The binder covers a surface of dynein light chain Tctex-type 1 from Trichomonas vaginalis where a helix lies beside β-strands, bordered by loops and the N-terminal segment. The binder is a 126-residue nanobody, numbered sequentially along its chain rather than by an antibody scheme. All structures here are computed models of the complex, and every binding outcome is a prediction drawn from them.

Target sequence: MLRNQDFKPQMINQWCSSIVEDCTKRLCAQNKPFKYVSTCVIMQKTGAGLHLAASTYWDQTTDSSVTVRWENTTMYAIISVYGVMI

Starting nanobody: QVQLVESGGGLVQPGGSLRLSCAASGSISDFDEHGWYRQAPGKQRELVAHISGRDITDYADSVKGRFTISRDNAKNTVYLQMNSLKPEDTAVYYCNEEKWRPIPPGDPGGGGSKSWGQGTQVTVSS

Structure prediction before any mutation:
Amino acid sequence: MLRNQDFKPQMINQWCSSIVEDCTKRLCAQNKPFKYVSTCVIMQKTGAGLHLAASTYWDQTTDSSVTVRWENTTMYAIISVYGVMI
Amino acid sequence: QVQLVESGGGLVQPGGSLRLSCAASGSISDFDEHGWYRQAPGKQRELVAHISGRDITDYADSVKGRFTISRDNAKNTVYLQMNSLKPEDTAVYYCNEEKWRPIPPGDPGGGGSKSWGQGTQVTVSS
Repeated sequence: MLRNQDFKPQMINQWCSSIVEDCTKRLCAQNKPFKYVSTCVIMQKTGAGLHLAASTYWDQTTDSSVTVRWENTTMYAIISVYGVMI
Repeated sequence: QVQLVESGGGLVQPGGSLRLSCAASGSISDFDEHGWYRQAPGKQRELVAHISGRDITDYADSVKGRFTISRDNAKNTVYLQMNSLKPEDTAVYYCNEEKWRPIPPGDPGGGGSKSWGQGTQVTVSS
């Protein structure tokens, strides 16, 4: 199986950075009174479990986040975006 | 089902050039990954070139500076430009597509799609 041969840490780092930069640019272009943080985690599908947690101390009526999961045959990608009103 | 069809292979003299094409039957999105692999007789299939989302490319050391992977999403086609060909480049060349999909809420994941073409022969010989 060639699955694990497609995982290259250097390319994955560049790809993660490109995704979060694009997300941040698109959100900032809306010119709303928000600051944004975007994160991207990419991992191989090895059968190992992954637990991610986040903690925020913010205004729950104005501030929010969204997390989406993506996959291909050998990898998962977890993308989170946090928006905080200023 | 996505199908991939390679073309552009053939017989070429050392130092020559070929351009391989890989036509996808479905749409290519910005997040999909594509690669060209090759397999010579008696050898394992090896990665030659890879292009990922946002057109980040990577190449095997043996082809750097001579081969260029690219794609045209409007034409659903991936290309491999091969210059300065050597006899050791003789192989069957396969294209590959790795699609990314969103995992809906409640979906356990474990899916995804990977497709291979049937291959196109490249022979570099005097």

At the start, the nanobody's CDR2 meets the target helix around M11, Q14, W15, S18 and D22, while CDR3 follows the target's strand and turn from R69 to T73. Every swap is in the nanobody. Each variant is compared with the reference, the best design so far, and is dropped unless it replaces it.

## Variant 1: D107Y/K114R

With D107Y/K114R in CDR3, predicted affinity is much lower. In the reference, the D107 backbone hydrogen-bonds to target R69, and K114 forms a salt bridge with target D6. The variant has no reliable docked structure. Arginine keeps the positive charge, so the bulky tyrosine is the likelier cause.

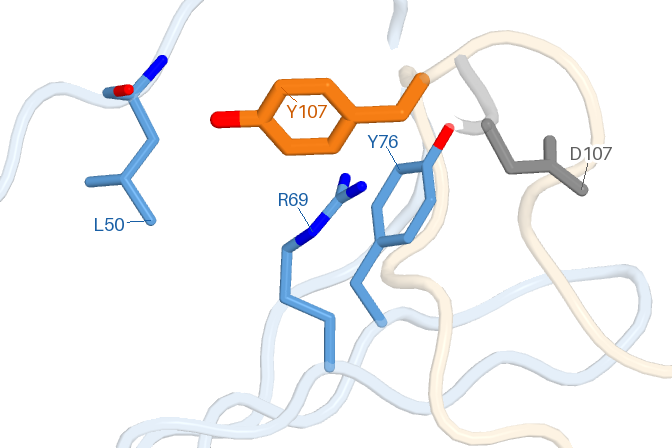
D107Y overlaid on the reference pose near target L50, R69 and Y76, with the old side chain gray, the new one orange and target residues blue. Each close-up shows one of several predicted models, with close polar atoms joined by dashes; the discussion ignores those that don't recur across predictions.

## Variant 2: E33T/K114R

E33T/K114R is predicted to be neutral. In CDR1, T33 trades the glutamate's hydrogen bond to target N72 for contact with target W15. R114 preserves the salt bridge to target D6, and its tolerance here adds to the suspicion of Y107 in variant 1.

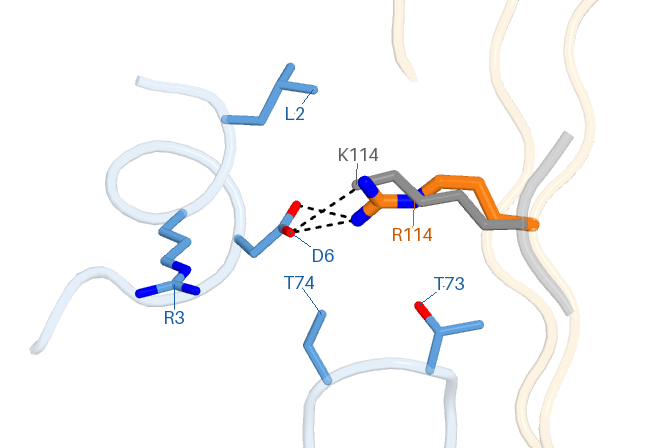
K114R with target L2, R3, D6, T73 and T74.

## Variant 3: E98Y/K99H

Predicted affinity is lower for the CDR3 pair E98Y/K99H. E98 rests against target N72 and T73, hydrogen-bonding to the T73 backbone and side chain. Y98 gives this up to lie against target D6, while position 99 remains peripheral. The lost bonds probably outweigh any relief from removing an acid near D6.

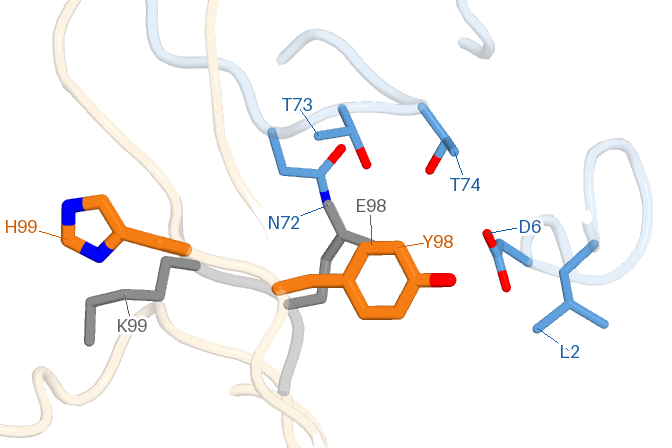
E98Y/K99H with target L2, D6, N72, T73 and T74.

## Variant 4: W100T/G112L

The CDR3 swaps W100T/G112L are predicted to be strongly deleterious, and the complex cannot be modelled with confidence. W100 nestles among target W15, W70, E71, N72, M75, Y76 and A77, a space threonine is too small to fill. G112 only grazes the target's turn, though leucine there could also distort the loop.

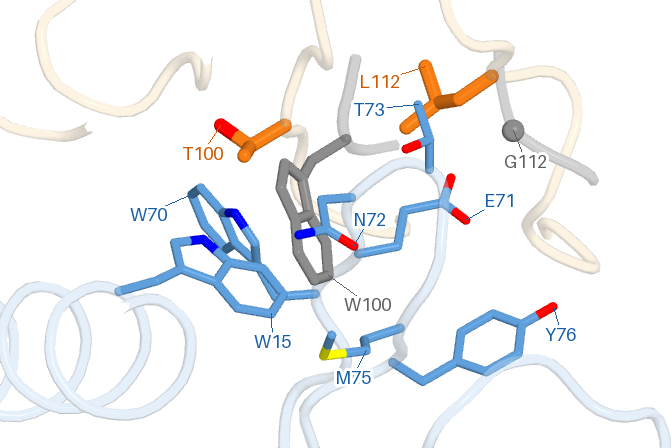
W100T/G112L with target W15, W70, E71, N72, T73, M75 and Y76.

## Variant 5: W100V/G111N

W100V/G111N gives much lower predicted affinity, again with no dependable binding geometry. Valine is hydrophobic but lacks the indole's broad face. The second swap may matter too: the G111 backbone hydrogen-bonds to target K45 and E71, possibly in a conformation that favors glycine.

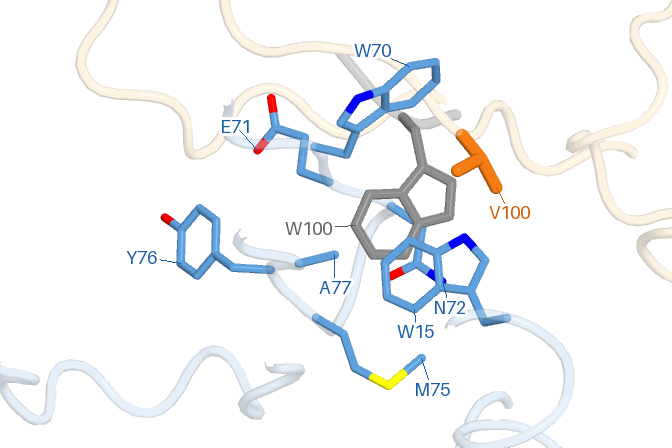
W100V with target W15, W70, E71, N72, M75, Y76 and A77.

## Variant 6: R101Q/G109F

For R101Q/G109F, both in CDR3, predicted affinity is far lower and the placement uncertain. R101 holds target E71 through a backbone hydrogen bond, side-chain packing and a salt bridge, which glutamine cannot form. G109 only brushes E71, but a phenyl ring may crowd this glycine-rich stretch.

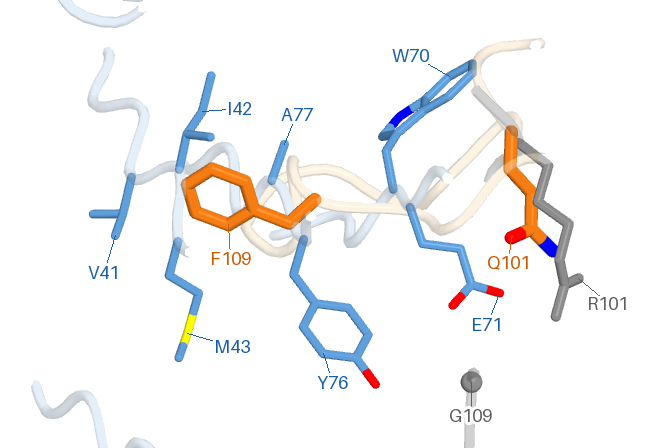
R101Q/G109F overlaid on the reference pose near target V41, I42, M43, W70, E71, Y76 and A77.

## Variant 7: E98H/R101H

E98H/R101H is predicted to be deleterious. H98 keeps a hydrogen bond to target T73 but loses the bond to its backbone and the close fit against the turn. H101 retains only the backbone pairing with target E71. Both losses plausibly contribute.

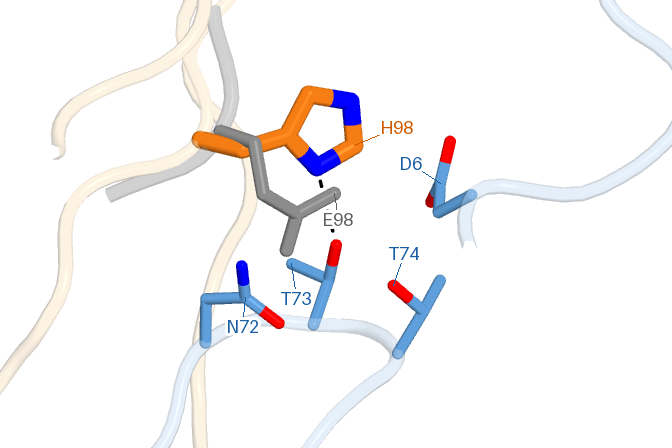
E98H with target D6, N72, T73 and T74.

## Variant 8: E98H/G112H

Combining E98H with G112H also leaves predicted affinity lower. H98 touches target N72 and bonds to T73, again missing that residue's backbone. H112 adds little contact, and neighboring G111 loses its bond to target K45. The recurring decline suggests that histidine is a poor substitute for the carboxylate at 98.

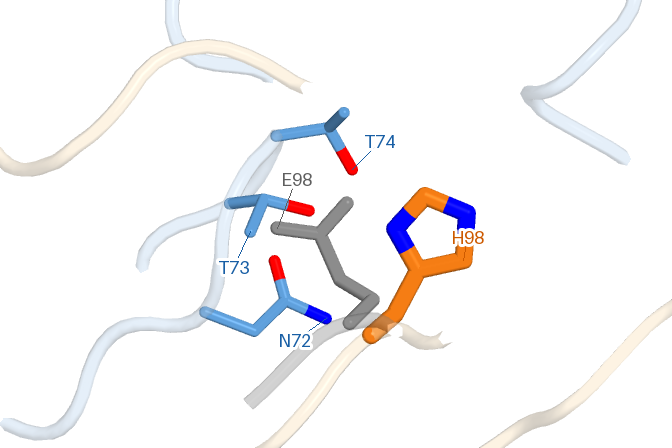
E98H with target N72, T73 and T74.

## Variant 9: E98H/W100N

Predicted affinity is much lower with E98H/W100N, and no convincing complex emerges. The other E98H variants still dock, so the steeper fall probably reflects a small, polar asparagine replacing tryptophan beside target W70 and M75.

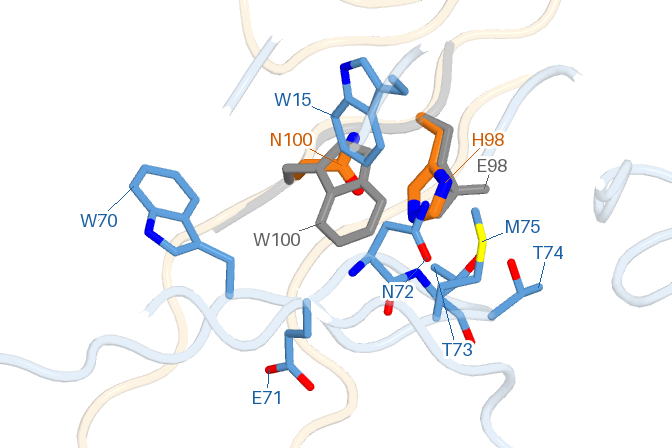
E98H/W100N overlaid on the reference pose near target W15, W70, E71, N72, T73, T74 and M75.

## Variant 10: D30Y/S52I

D30Y/S52I is predicted to be beneficial and becomes the reference. In CDR1, D30 has no stable partner, whereas Y30 lies against target W15 and D22 and hydrogen-bonds to S18 and D22. In CDR2, S52 only skims target M11 and W15, while I52 fits against both. Nanobody F31 also gains contact with target W15. Covering the helix's exposed hydrophobic side chains is a plausible source of the gain, though the swaps are not separated.

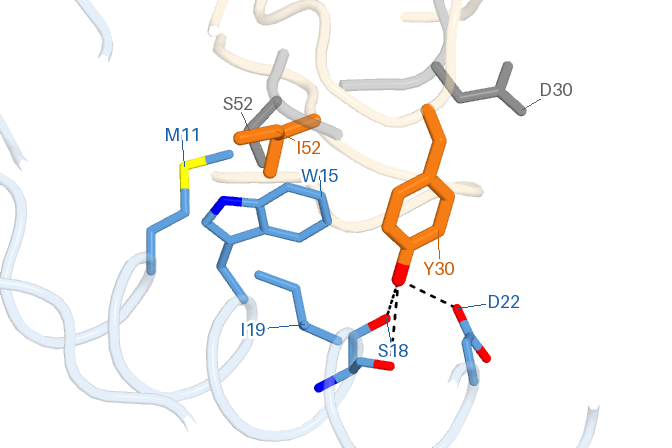
D30Y/S52I with target M11, W15, S18, I19 and D22.

## Variant 11: I52Y/P102L

Predicted affinity is essentially unchanged by I52Y/P102L. Y52 still covers target M11 and W15 and adds a hydrogen bond to Q14, but nanobody I56 loses contact with M11 and W15. In CDR3, L102 keeps the proline's contact with target W70 and reaches V68. Gains and losses may cancel.

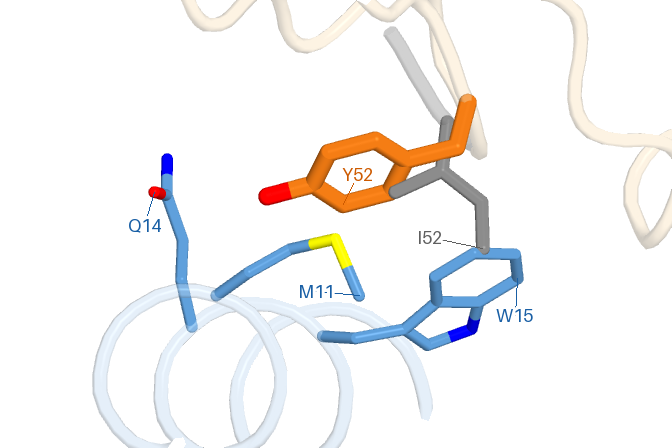
I52Y with target M11, Q14 and W15.

## Variant 12: Y30D/E98D

Y30D/E98D is predicted to be neutral. The shorter D98 reproduces the glutamate's contacts with target N72 and T73, including the backbone bond. Restoring D30 gives up the tyrosine's hold on the target helix at surprisingly little cost. Either I52 supplies much of the earlier gain, or D98 compensates.

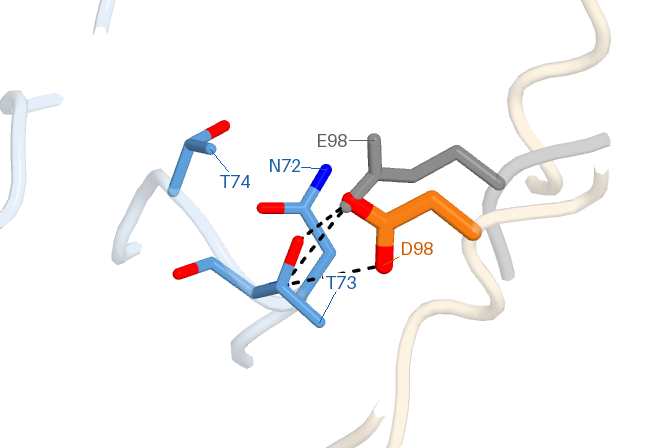
E98D with target N72, T73 and T74.

## Variant 13: Y30F/S113R

With Y30F/S113R, predicted affinity is far lower and the binding mode unresolved. Phenylalanine lacks the hydroxyl available for bonding to target S18 and D22, but variant 12 tolerates losing the whole tyrosine. Suspicion therefore falls more on the large, charged R113, replacing a CDR3 serine that just grazes target T73.

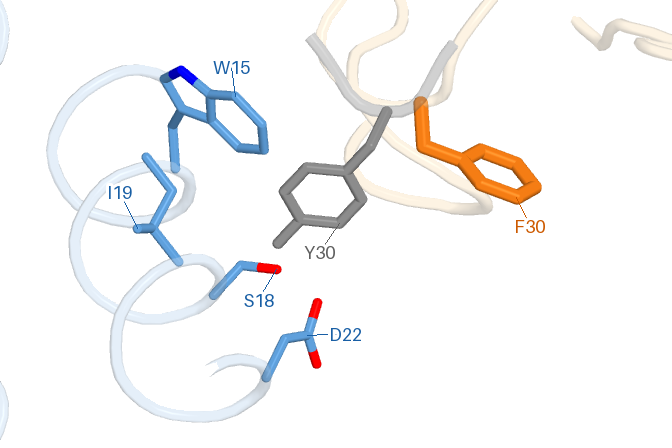
Y30F overlaid on the reference pose near target W15, S18, I19 and D22.

## Variant 14: E33D/W100F

E33D/W100F is predicted to be deleterious. D33 no longer bonds to target N72. F100 keeps contact with target W70, E71, N72 and M75 and touches W15, but falls short of Y76 and A77. Nanobody Y30 also loosens its hold on the helix. Since variant 2 tolerates losing the N72 bond, the smaller ring is the likelier cause, although it preserves docking where the nonaromatic replacements do not.

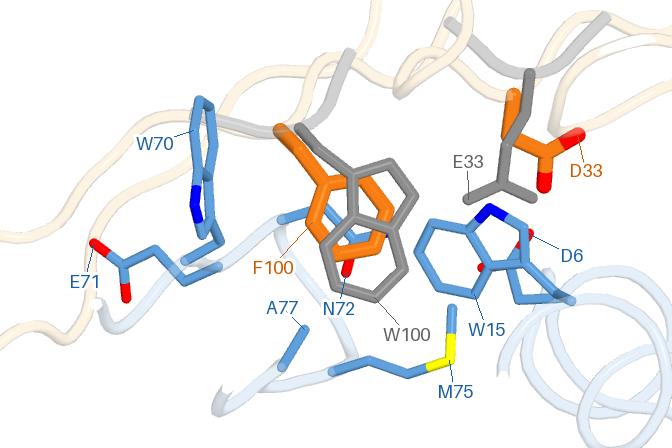
E33D/W100F with target D6, W15, W70, E71, N72, M75 and A77.

## Variant 15: I103T/D107N

Predicted affinity is lower for I103T/D107N in CDR3. T103 keeps the backbone pairing with target R69 and adds a hydrogen bond to E71, but loses the isoleucine's contact with W70 and Y76. N107 loses an already faint contact with R69, and nanobody R101 loses its salt bridge to E71. A polar side chain seems a poor exchange for hydrophobic cover at 103.

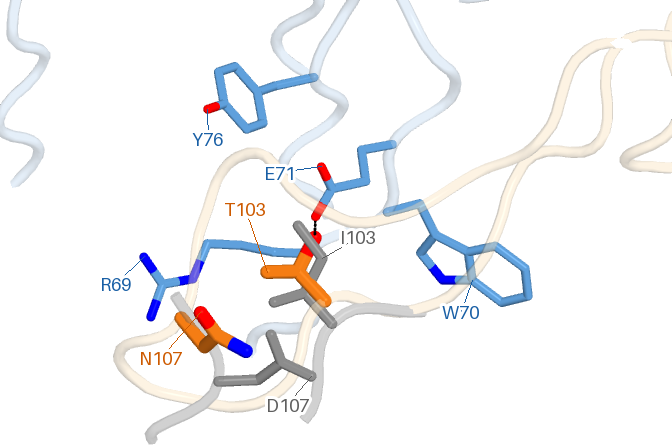
I103T/D107N with target R69, W70, E71 and Y76.

## Variant 16: P102L/K114D

P102L/K114D leaves predicted affinity about level. L102 again spans target V68 and W70 without evident benefit. D114 forfeits the salt bridge to target D6 and lies loosely near M1 and T73. That even a charge reversal is tolerated suggests this bridge contributes little.

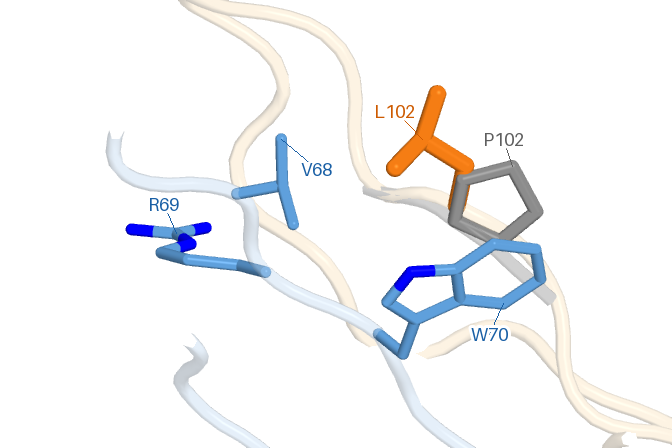
P102L with target V68, R69 and W70.

## Variant 17: F31W/K114T

Predicted affinity is higher with F31W/K114T, which becomes the reference. In CDR1, F31 contacts target W15 and W70. The larger W31 keeps both and extends to I19 and I79, bridging the hydrophobic surface between helix and strands. T114 exchanges the salt bridge to target D6 for contact with T73. The indole is the more persuasive explanation, but neither swap is tested alone.

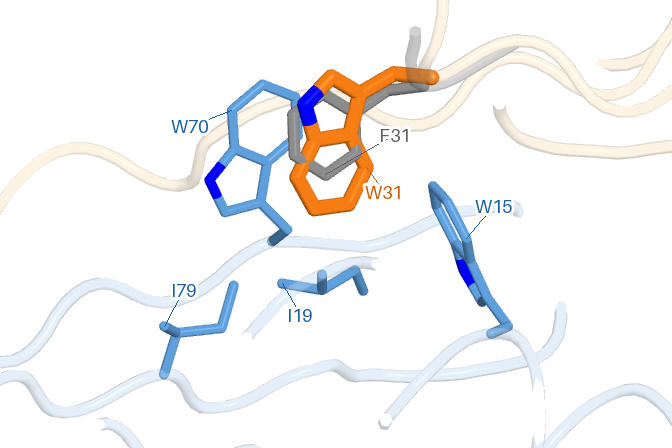
F31W with target W15, I19, W70 and I79.

## Variant 18: D58S/K99G

D58S/K99G is predicted to be strongly deleterious. In CDR2, S58 touches target M11 as the aspartate does, and G99 stays as peripheral to target E71 and N72 as the lysine. The contacts do not explain the drop. Glycine might loosen CDR3 between E98 and W100, or the lost acid near target K8 might matter.

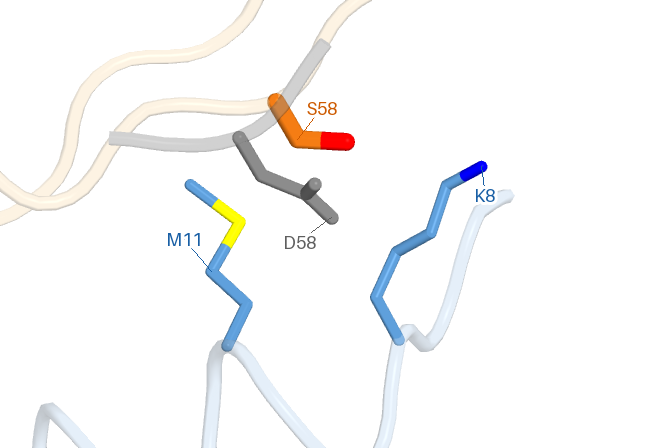
D58S with target K8 and M11.

## Variant 19: D107S/S113T

The CDR3 pair D107S/S113T is predicted to be neutral. S107 keeps the backbone hydrogen bond to target R69, and T113, like serine, only skims T73. Nanobody P104 gains a backbone bond to R69 while R101 loses its salt bridge to target E71, so that bridge appears dispensable in this setting.

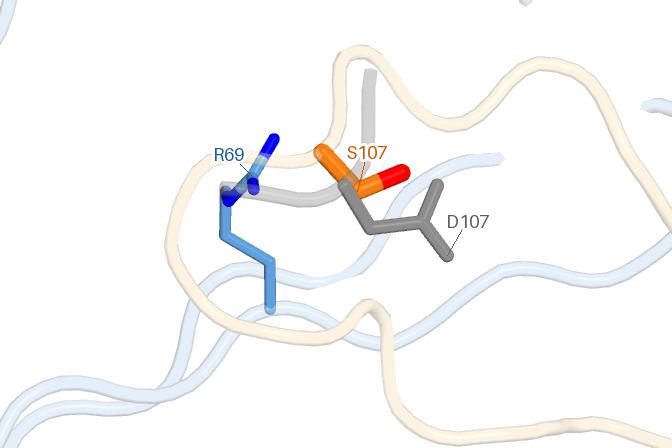
D107S with target R69.

## The resulting design

The best design is variant 17, carrying D30Y/F31W/S52I/K114T. Its predicted affinity is much higher than that of the starting nanobody, and its interface is modelled with moderate confidence.

Final nanobody: QVQLVESGGGLVQPGGSLRLSCAASGSISYWDEHGWYRQAPGKQRELVAHIIGRDITDYADSVKGRFTISRDNAKNTVYLQMNSLKPEDTAVYYCNEEKWRPIPPGDPGGGGSTSWGQGTQVTVSS

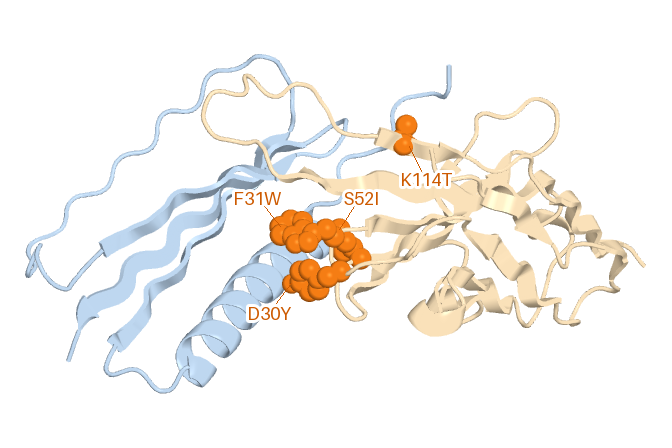
The whole final complex, with the target pale blue, the nanobody pale orange and side chains that differ from the start as orange spheres.

## What the target wants

The predictions favor broad hydrophobic cover across the target's helix and strands. Keep nanobody W100 against target W70, M75, Y76 and A77, and I103 against W70 and Y76. They also favor tryptophan at nanobody position 31, reaching target W15, I19, W70 and I79, and isoleucine or tyrosine at 52 over target M11 and W15. Y30 adds polar contacts to the helix, though its own contribution is uncertain.

Along the target's strand and turn, the favored designs have an acid at nanobody position 98 bonding to T73, and backbone pairing from nanobody R101 and I103 to target E71 and R69. Nanobody positions 33, 102 and 114 accept some change, as do 107 and 113 when the replacement is small and hydroxyl-bearing.

Because every variant pairs its swaps, individual blame remains an inference. With that caveat, the predictions argue against shrinking nanobody W100, making 103 polar, placing a ring at 98, combining D58S with K99G, or adding bulk at 107, 109 and 111 to 113 in CDR3.